# Substitutions in a minibinder against an Asp23/Gls24 family protein

The target is an Asp23/Gls24 family envelope stress response protein from Bacillota.

Target sequence: MIKIKTSELGDIDIEKEVIETIAGLATIDCYGLVGMVPIDWQSGITSILGLESIRKGVLVRSSEEGLIIDVYVIVGYGIKISEVASNVIQKVAYVVQNNTGLKVAEVNVNVKGIKVVTGK

Starting binder sequence: SREAIIEAIAYLRRELRVYGRRMIRVLVAYYRNGGTEELKREYDYLEREIDRILELLDEKYDELNQ

Here is the predicted structure of the unmutated complex.
């Protein structure tokens, strides 16, 4: 659920949460990704769980050069990670900038695990 | 069969992309214009569908790993 401004700094929190969700949805749209996981996710506990888990797999920070976005992902077995990372970086930057008007300085892709998604 | 599971995953991921793109549009509208009852209802609907699809994907990935 999107929360409407509820605090003195609510605009920042609301914008951050929206950016996190947009970045997460752009990330899972990329080929080769199983999904996203929270930063504290550990292999073997649970798989990707709902939109809230997607949002918790994204960190957004600001800098003088623009937004810095870190995403935490599970990739498919047999996928070329460098190609997936490149695609995620381009897609997230484009989608966030195009939809929010905010400049994105950096997108970092953190691979937390690998799952089988093909018949290999 | 593994082929059937892989096909189900591909289908579910396609549905996830459709709902995800719709959700992004709802979020942008919410961010730029503030919330309305219609946008909130659409957000809640899309969240439920995305959650359902993610649960089904999780089940299919587990089936592949058995």
């Amino acid at each position: 659920m999107i929360k409407i401004k509820t605090s003195e700094l609510g605009d920042i929190d609301i914008e951050k949460e929206v950016i996190e969700t947009i970045a997460g949805l752009a990330t899972i749209d990329c080929y080769g990704l199983v999904g996203m996981v929270p930063i504290d996710w550990q292999s073997g506990i649970t798989s990707i769980l709902g939109l809230e888990s997607i949002r918790k797999g994204v960190l957004v920070r600001s800098s003088e050069e623009g937004l810095i976005i870190d995403v935490y992902v599970i990739v498919g077995y047999g996928i070329k990670i460098s190609e997936v990372a490149s695609n995620v970086i381009q897609k997230v930057a484009y989608v966030v900038q195009n939809n929010t008007g905010l400049k994105v300085a950096e997108v970092n892709v953190n691979v937390k695990g690998i799952k089988v998604v093909t018949g290999k | 069969s593994r082929e059937a599971i892989i096909e189900a995953i591909a289908y579910l991921r396609r549905e996830l992309r459709v709902y995800g793109r719709r959700m992004i549009r709802v979020l942008v509208a919410y961010y730029r214009n503030g919330g309305t009852e219609e946008l909130k209802r659409e957000y809640d609907y899309l969240e439920r569908e995305i959650d359902r699809i993610l649960e089904l994907l999780d089940e299919k990935y587990d089936e592949l790993n058995q």

Every structure and binding outcome here comes from prediction, not measurement.

## Lysine 60 to arginine and asparagine 65 to glutamine

Changing binder lysine 60 to arginine and asparagine 65 to glutamine is a predicted gain for binding. At the end of the binder's second helix, Asn65 rests against target Val116. The longer Gln65 also reaches target Lys115 and hydrogen-bonds to the Val116 backbone, although binder Arg2 loses its bond to the backbone of target Thr118. Position 60 makes no lasting contact with either side chain, so glutamine is the likelier contributor, but it is not tested alone. This mutant becomes the parent sequence.

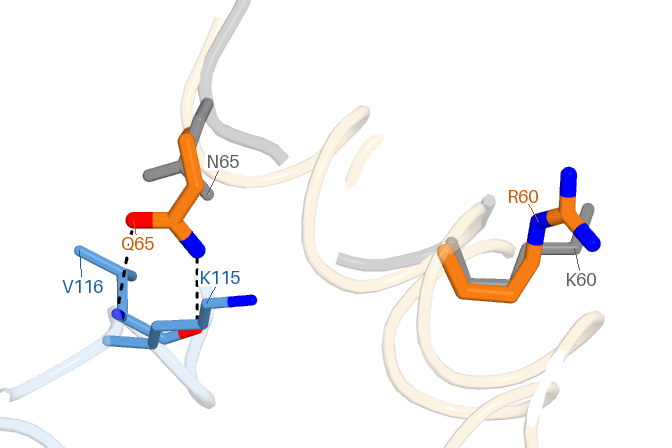
Asparagine 65 to glutamine and lysine 60 to arginine, with old side chains in gray, new ones in orange, and target Lys115 and Val116 in blue. Here and below, any dashes link polar atoms that lie close in one sampled model; the discussion ignores those that don't recur across predictions.

## Arginine 13 to lysine and aspartate 51 to histidine

Arginine 13 to lysine with aspartate 51 to histidine is predicted to be very unfavorable for binding. From the binder's first helix, Arg13 hydrogen-bonds to the target backbone at Ile28, Cys30 and Leu33. Lysine, lacking arginine's broad array of hydrogen-bond donors, keeps only the Leu33 bond. On the second helix, His51 touches target Leu49 and Gly50 but gives up the aspartate's bond to the backbone of target Leu51.

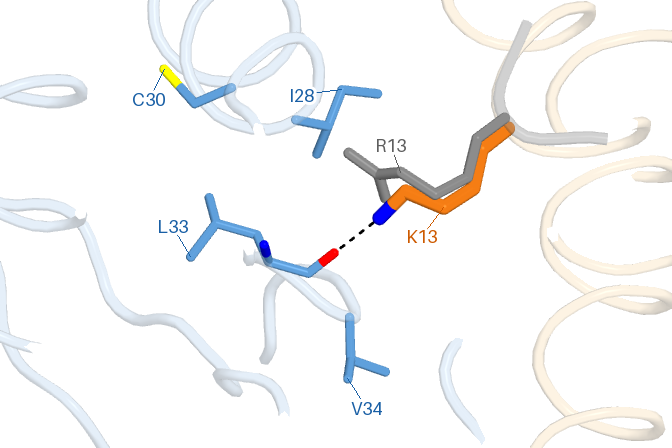
Arginine 13 to lysine, with target Ile28, Cys30, Leu33 and Val34.

## Tyrosine 43 to glycine and leucine 54 to tryptophan

Carrying tyrosine 43 to glycine and leucine 54 to tryptophan, the modelled complex appears much less stable than with the parent sequence. Binder Tyr43 only grazes target Leu51 and Arg55, and glycine loses even that. Binder Trp54 keeps the leucine's contacts with target Gly50 and Ile54 and adds Ile28 and Gly35. More contact need not mean a better fit: the large ring may crowd the site, or the flexible glycine may weaken the second helix.

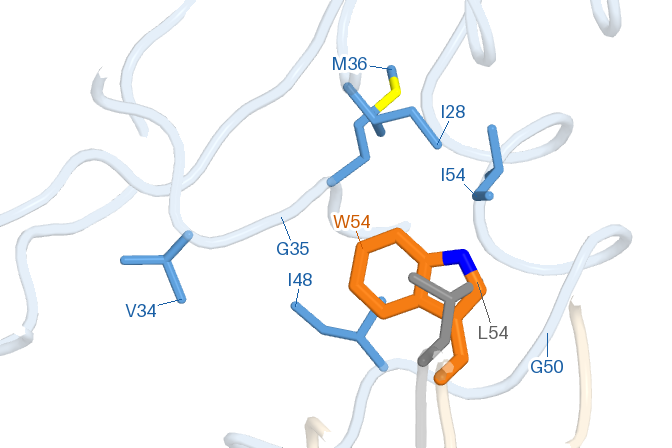
Leucine 54 to tryptophan, among target residues including Ile28, Gly35, Gly50 and Ile54.

## Arginine 13 to isoleucine and tyrosine 31 to isoleucine

Computationally, the mutant with arginine 13 to isoleucine and tyrosine 31 to isoleucine binds less well than the parent sequence. Binder Ile31 meets target Ile14 and Val18, where the tyrosine has no consistent partner, but the nonpolar Ile13 cannot replace arginine's hydrogen bonds. Binder Arg17 also loses its salt bridge to target Asp29, and binder Ile24 trades target Ile22 and Asn99 for Val95. The new packing apparently does not repay these losses.

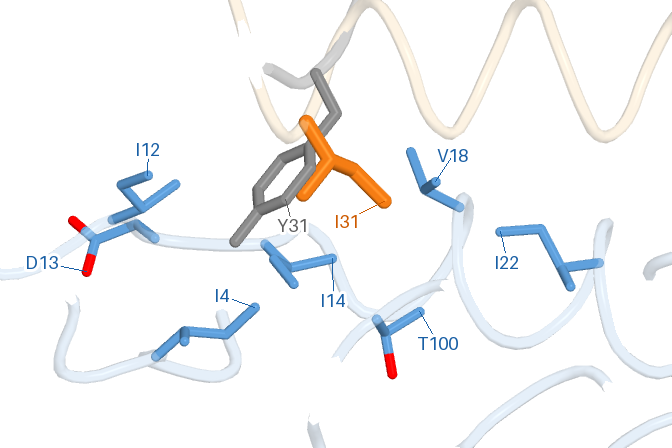
Tyrosine 31 to isoleucine, among target residues including Ile14, Val18, Ile22 and Thr100.

## Arginine 2 to aspartate and isoleucine 50 to glutamate

In the computational screen, arginine 2 to aspartate with isoleucine 50 to glutamate is predicted to weaken binding greatly. In the parent sequence, Arg2 bonds to the backbone of target Gly119, and Ile50 lies against target Leu51. The mutant cannot be placed reliably on the target, so its contacts are unknown. Putting a charge against leucine is one plausible cost, and reversing the charge at position 2 is another.

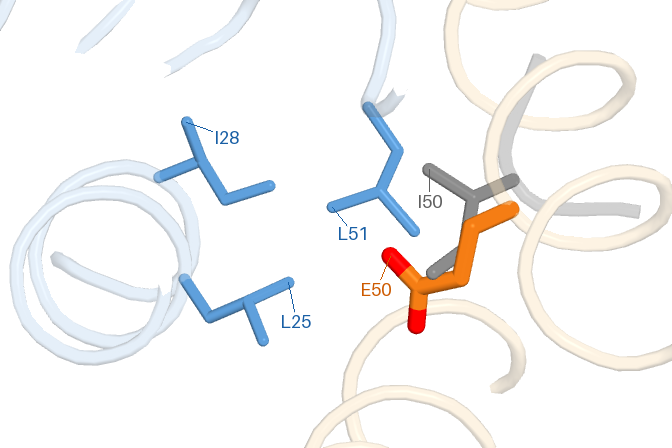
Isoleucine 50 to glutamate, with target Leu25, Ile28 and Leu51.

## Leucine 16 to glutamine and glycine 20 to tyrosine

Leucine 16 to glutamine with glycine 20 to tyrosine is a large predicted loss for binding. On the binder's first helix, polar Gln16 drops the leucine's hydrophobic contact with target Ile28. Binder Gly20 only skims target Leu25, whereas tyrosine presses against Leu25, Ile28 and Ile54. Its bulk may displace the helix, since binder Arg13, Arg17 and Ile24 lose interactions with target Ile28, Asp29 and Ile22, respectively.

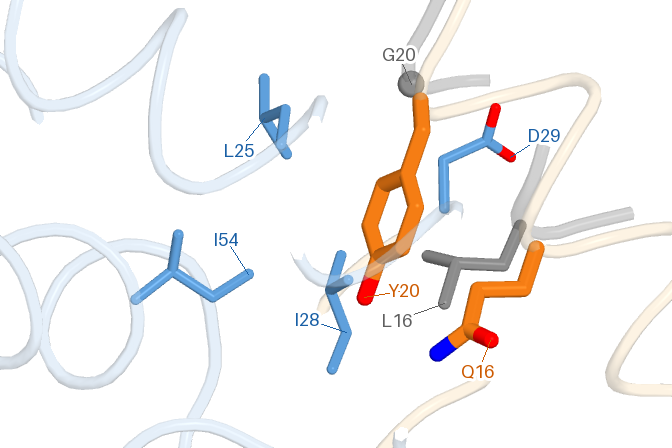
Glycine 20 to tyrosine and leucine 16 to glutamine, with target Leu25, Ile28, Asp29 and Ile54.

## Leucine 64 to phenylalanine and glutamine 65 to asparagine

Leucine 64 to phenylalanine with glutamine 65 to asparagine is computed to be unfavorable for binding. Binder Phe64 keeps the contact with target Val117 and adds Thr118, while binder Asp58 picks up target Ser47 and Leu49. The shorter Asn65 still bonds to the backbone of target Val116 but no longer nestles against it or Lys115. This fits a benefit from glutamine's reach, although the phenylalanine may share the blame.

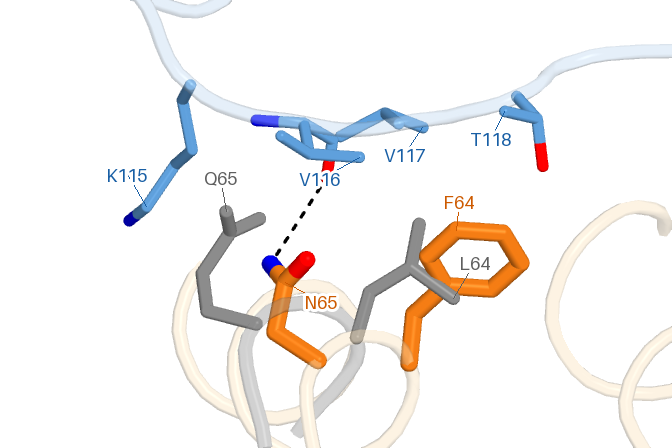
Leucine 64 to phenylalanine and glutamine 65 to asparagine, with target Lys115 through Thr118.

## Arginine 13 to proline and arginine 32 to leucine

With arginine 13 to proline and arginine 32 to leucine, the predicted complex appears far less stable than that of the parent sequence. Neither new residue holds onto the target. The bonds from binder Arg13 disappear, as does the one from binder Arg32 to the backbone of target Asn99. Proline, which has no backbone amide hydrogen, may also distort the first helix.

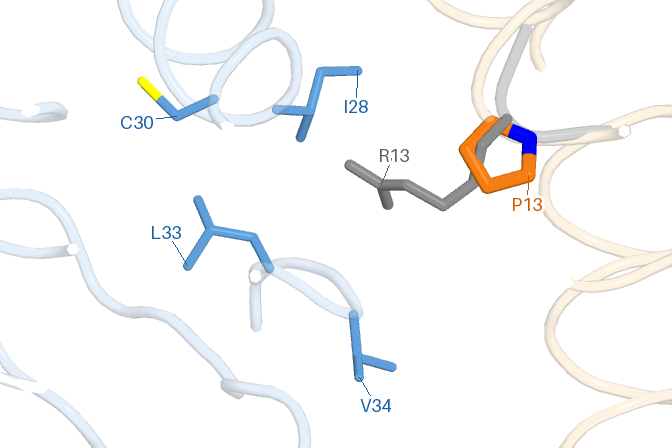
Arginine 13 to proline, with target Ile28, Cys30, Leu33 and Val34.

## Arginine 13 to lysine and isoleucine 24 to valine

Computationally, the binder carrying arginine 13 to lysine and isoleucine 24 to valine binds less favorably than the parent sequence. Binder Val24 retains the isoleucine's partners, target Ile22, Leu25 and Asn99. Lys13 again bonds to target Leu33 but not to Ile28 or Cys30. That points toward the lysine, though the smaller valine could also fill its site less snugly.

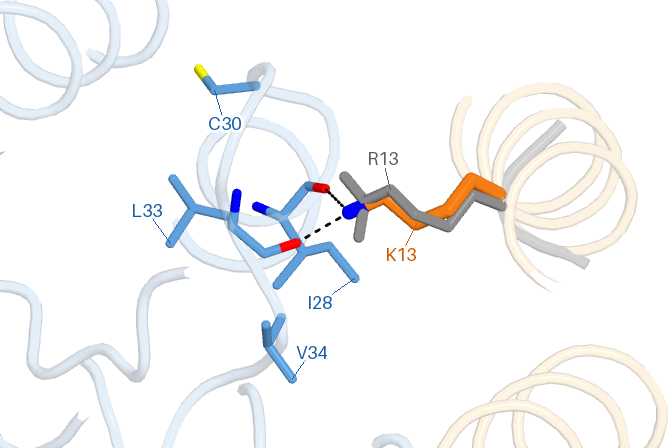
Arginine 13 to lysine, beside target Ile28, Cys30, Leu33 and Val34.

## Isoleucine 24 to methionine and arginine 32 to histidine

Isoleucine 24 to methionine with arginine 32 to histidine is predicted to weaken binding. Binder His32 preserves the bond to the backbone of target Asn99. Met24 stays on target Leu25 but exchanges Ile22 and Asn99 for Ala26 and Val95, and binder Ile50 comes away from target Leu51. A branched side chain may suit this patch better than a long, flexible one.

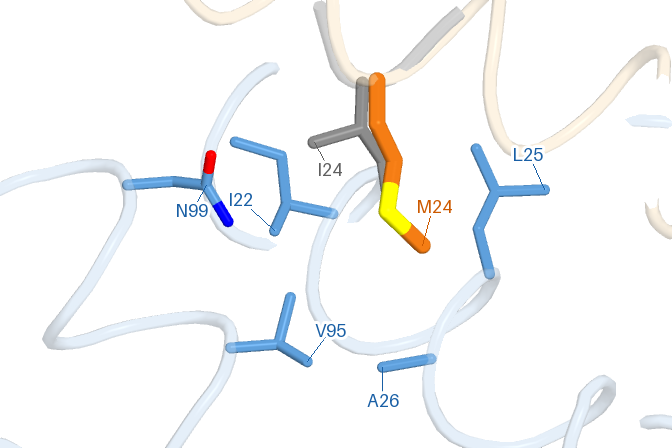
Isoleucine 24 to methionine, with target Ile22, Leu25, Ala26, Val95 and Asn99.

## Arginine 2 to lysine and glutamine 65 to leucine

Arginine 2 to lysine with glutamine 65 to leucine is a large computed loss for binding. Binder Lys2 touches target Gly119 without the arginine's hydrogen bond. Binder Leu65 still lies against target Val116, but its side chain cannot bond to the backbone and loses touch with Lys115. Both ends of the binder thus give up polar links to the same target segment, which may explain the size of the loss.

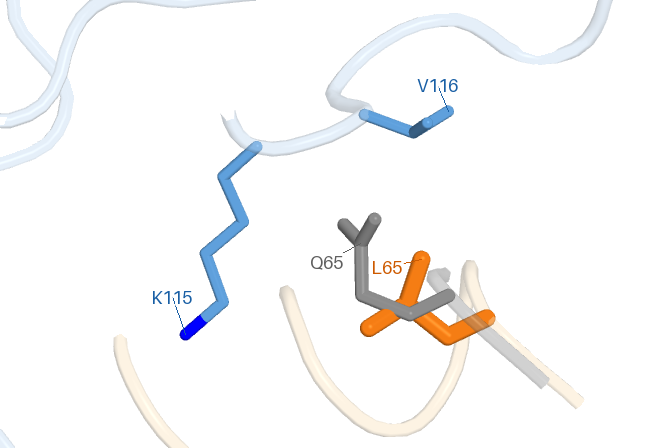
Glutamine 65 to leucine, with target Lys115 and Val116.

## Tyrosine 43 to leucine and aspartate 58 to serine

Tyrosine 43 to leucine with aspartate 58 to serine is predicted to be roughly neutral for binding. Only glancing contacts disappear: binder Tyr43 with target Leu51 and Arg55, and binder Asp58 with target Lys115. Meanwhile, binder Tyr31 gains bonds to the target backbone at Asp13 and Ile14. Either the lost contacts matter little or this gain offsets them. The parent sequence is kept.

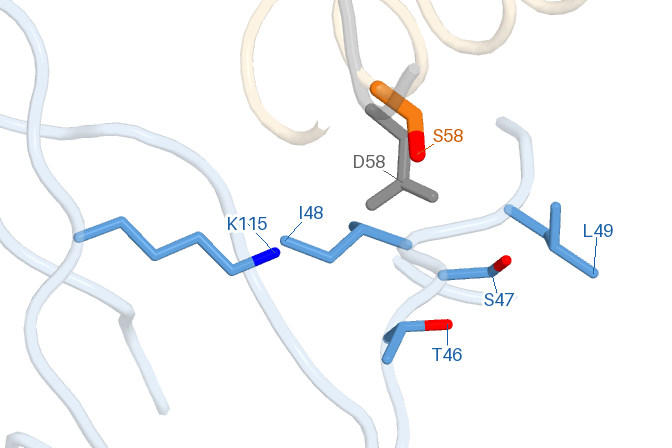
Aspartate 58 to serine, with target Thr46 through Leu49 and Lys115.

## Arginine 17 to histidine and aspartate 51 to histidine

Carrying arginine 17 to histidine and aspartate 51 to histidine, the modelled complex appears less stable than with the parent sequence. Binder His17 replaces the salt bridge to target Asp29 with a hydrogen bond. His51 remains against target Gly50 but again lacks the bond to the Leu51 backbone. Binder Arg21 and Arg32 lose their links to target Asp29 and Asn99, respectively, while binder Tyr31 gains target Val18. Any of these polar losses could contribute.

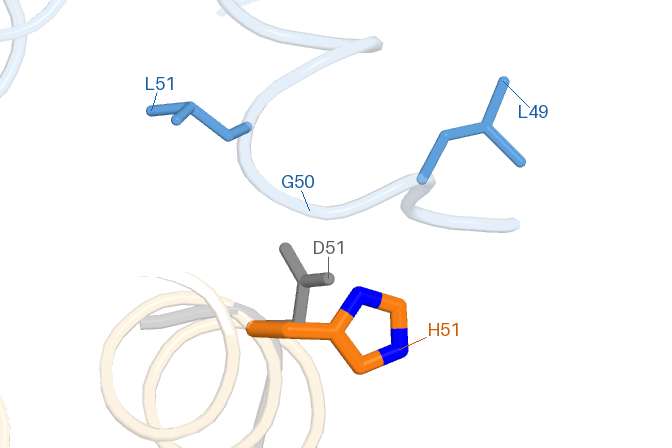
Aspartate 51 to histidine, with target Leu49, Gly50 and Leu51.

## Isoleucine 6 to glutamate and glutamate 63 to glutamine

By computation, the mutant with isoleucine 6 to glutamate and glutamate 63 to glutamine binds less well than the parent sequence. Binder Ile6 sits against target Thr118, which the charged replacement only brushes. Position 63 has no regular target partner before or after. Lost packing at position 6 is the likelier cause, and a new salt bridge from binder Asp62 to target Lys115 does not appear to compensate.

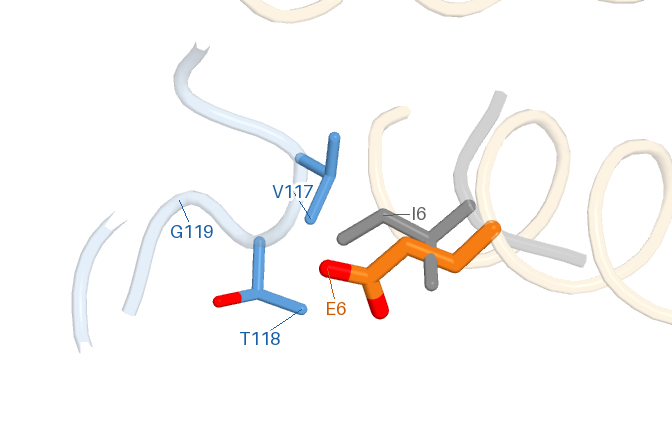
Isoleucine 6 to glutamate, with target Val117, Thr118 and Gly119.

## Arginine 13 to isoleucine and tyrosine 61 to methionine

In the screen, arginine 13 to isoleucine with tyrosine 61 to methionine is predicted to weaken binding sharply. Ile13 again forfeits the backbone bonds, although binder Arg17 abandons its salt bridge with target Asp29 to take over those to Ile28 and Cys30. Binder Met61 keeps target Val34 but swaps Val117 for Lys115, and binder Leu64 also loses Val117. The damage probably comes from both regions.

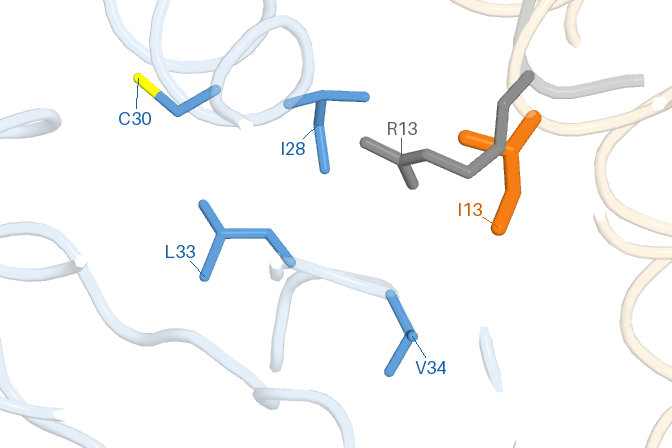
Arginine 13 to isoleucine, with target Ile28, Cys30, Leu33 and Val34.

## Arginine 2 to threonine and leucine 54 to lysine

Arginine 2 to threonine with leucine 54 to lysine is a large predicted loss for binding. The short Thr2 loses the bond to target Gly119. Binder Lys54 keeps target Gly50 but not Ile54, and binder Arg13 lets go of target Ile28. Together with the tryptophan mutant, this suggests that position 54 suits a medium-sized hydrophobic residue, though neither substitution is tested alone.

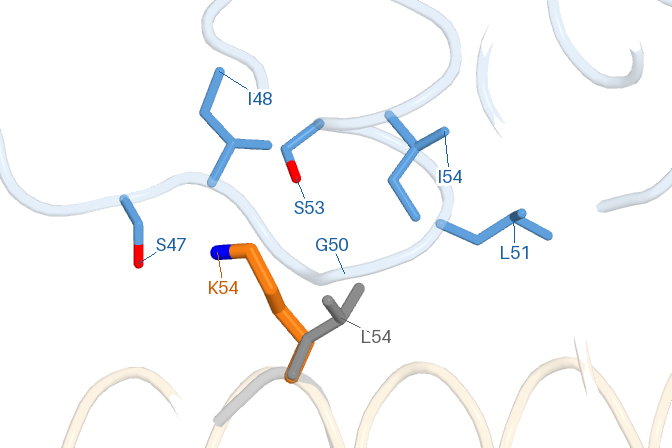
Leucine 54 to lysine, among target residues including Ile48, Gly50, Leu51 and Ile54.

## Aspartate 58 to glycine and glutamine 65 to tyrosine

With aspartate 58 to glycine and glutamine 65 to tyrosine, the predicted complex appears about as stable as that of the parent sequence. Position 58 trades a faint contact with target Lys115 for one with Leu49. Binder Tyr65 keeps target Lys115 but loses Val116, backbone bond included. Binder Arg13 exchanges its bonds to target Ile28 and Leu33 for one to Asp29, and binder Arg21 loses its salt bridge. New packing of binder Leu54 and Tyr61 against target Leu49 may balance these losses. Neither substitution is carried forward.

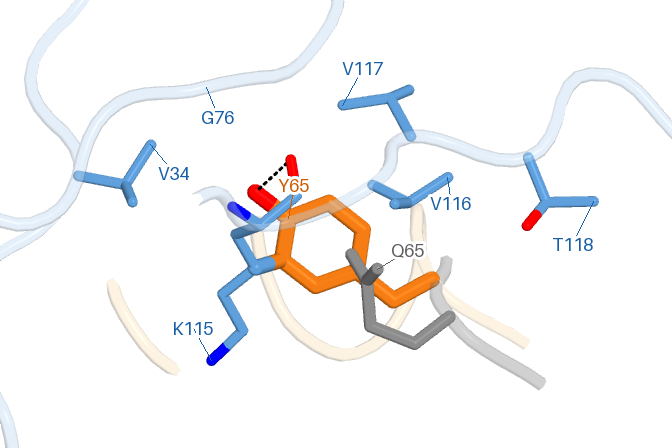
Glutamine 65 to tyrosine, with target Val34, Gly76 and Lys115 through Thr118.

## Arginine 2 to histidine and aspartate 58 to lysine

Computationally, the binder carrying arginine 2 to histidine and aspartate 58 to lysine binds less favorably than the parent sequence. Binder His2 only grazes target Gly119 and Lys120, without the arginine's backbone bond. Binder Lys58 settles against target Leu49 in place of the aspartate's light touch on Lys115. The missing bond may be responsible, as may added positive charge near that target lysine.

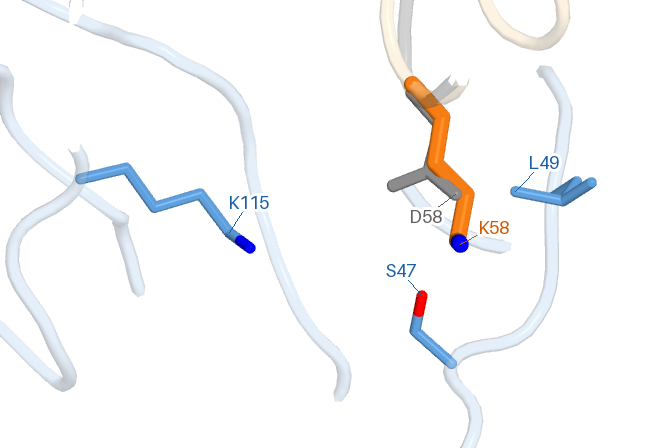
Aspartate 58 to lysine, with target Ser47, Leu49 and Lys115.

## Arginine 17 to histidine and glutamate 47 to lysine

Arginine 17 to histidine with glutamate 47 to lysine is predicted to strengthen binding. Binder His17 stays against target Asp29, with a hydrogen bond replacing the salt bridge. Binder Lys47 touches target Leu51 more lightly than the glutamate does, and binder Arg21 loses its salt bridge to Asp29. These contacts do not explain the gain. His17 also appears in a weaker mutant alongside His51, so the accompanying substitution matters, but neither change here is isolated. Both join the parent sequence.

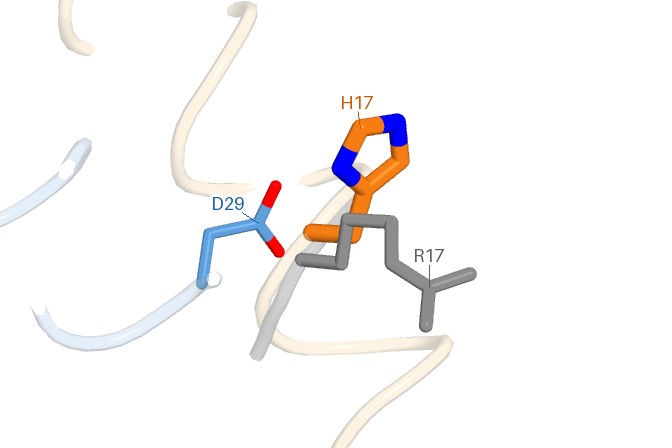
Arginine 17 to histidine, with target Asp29.

## What this target wants from a binder

The best design carries His17, Lys47, Arg60 and Gln65. It is predicted to bind far better than the starting binder, with a confidently modelled interface.

Final binder sequence: SREAIIEAIAYLRRELHVYGRRMIRVLVAYYRNGGTEELKREYDYLKREIDRILELLDERYDELQQ

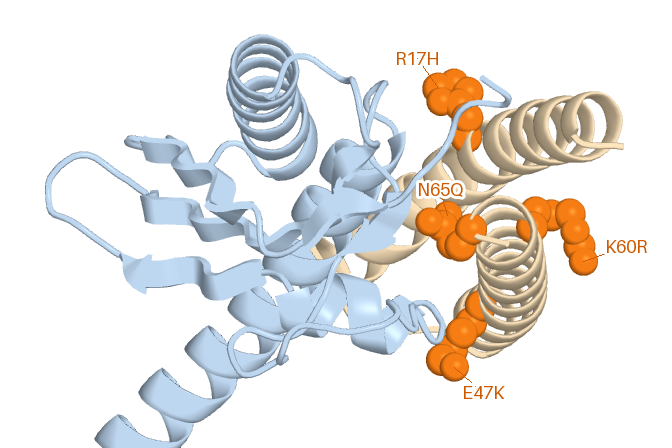
The whole final complex, with the target in pale blue, the binder in pale orange and side chains that differ from the start as orange spheres.

The predictions favor side chains that hydrogen-bond to the target's backbone. Binder Arg13, facing target Ile28, Cys30 and Leu33, has the most support: every mutant replacing it fares worse, even with lysine. Mutants replacing binder Arg2 or Asp51 also fare worse, though all this evidence comes from paired substitutions.

They also favor moderately sized hydrophobic residues, with binder Ile6 against target Thr118, Leu16 against target Ile28, Ile24 against target Ile22 and Leu25, Ile50 against target Leu51, and Leu54 against target Gly50 and Ile54. Near the binder's C-terminus, Tyr61 and Leu64 cover target Val117, and Gln65 suits target Lys115 and Val116, although Tyr65 is tolerated alongside Gly58. Binder positions 43 and 58 accept some changes, and the favored pairing of His17 with Lys47 needs no salt bridge to target Asp29.

The predictions argue against charged or polar residues at the hydrophobic positions, large rings at binder positions 20 and 54, and proline at position 13. Added packing seldom appears to make up for lost hydrogen bonds to this target's backbone.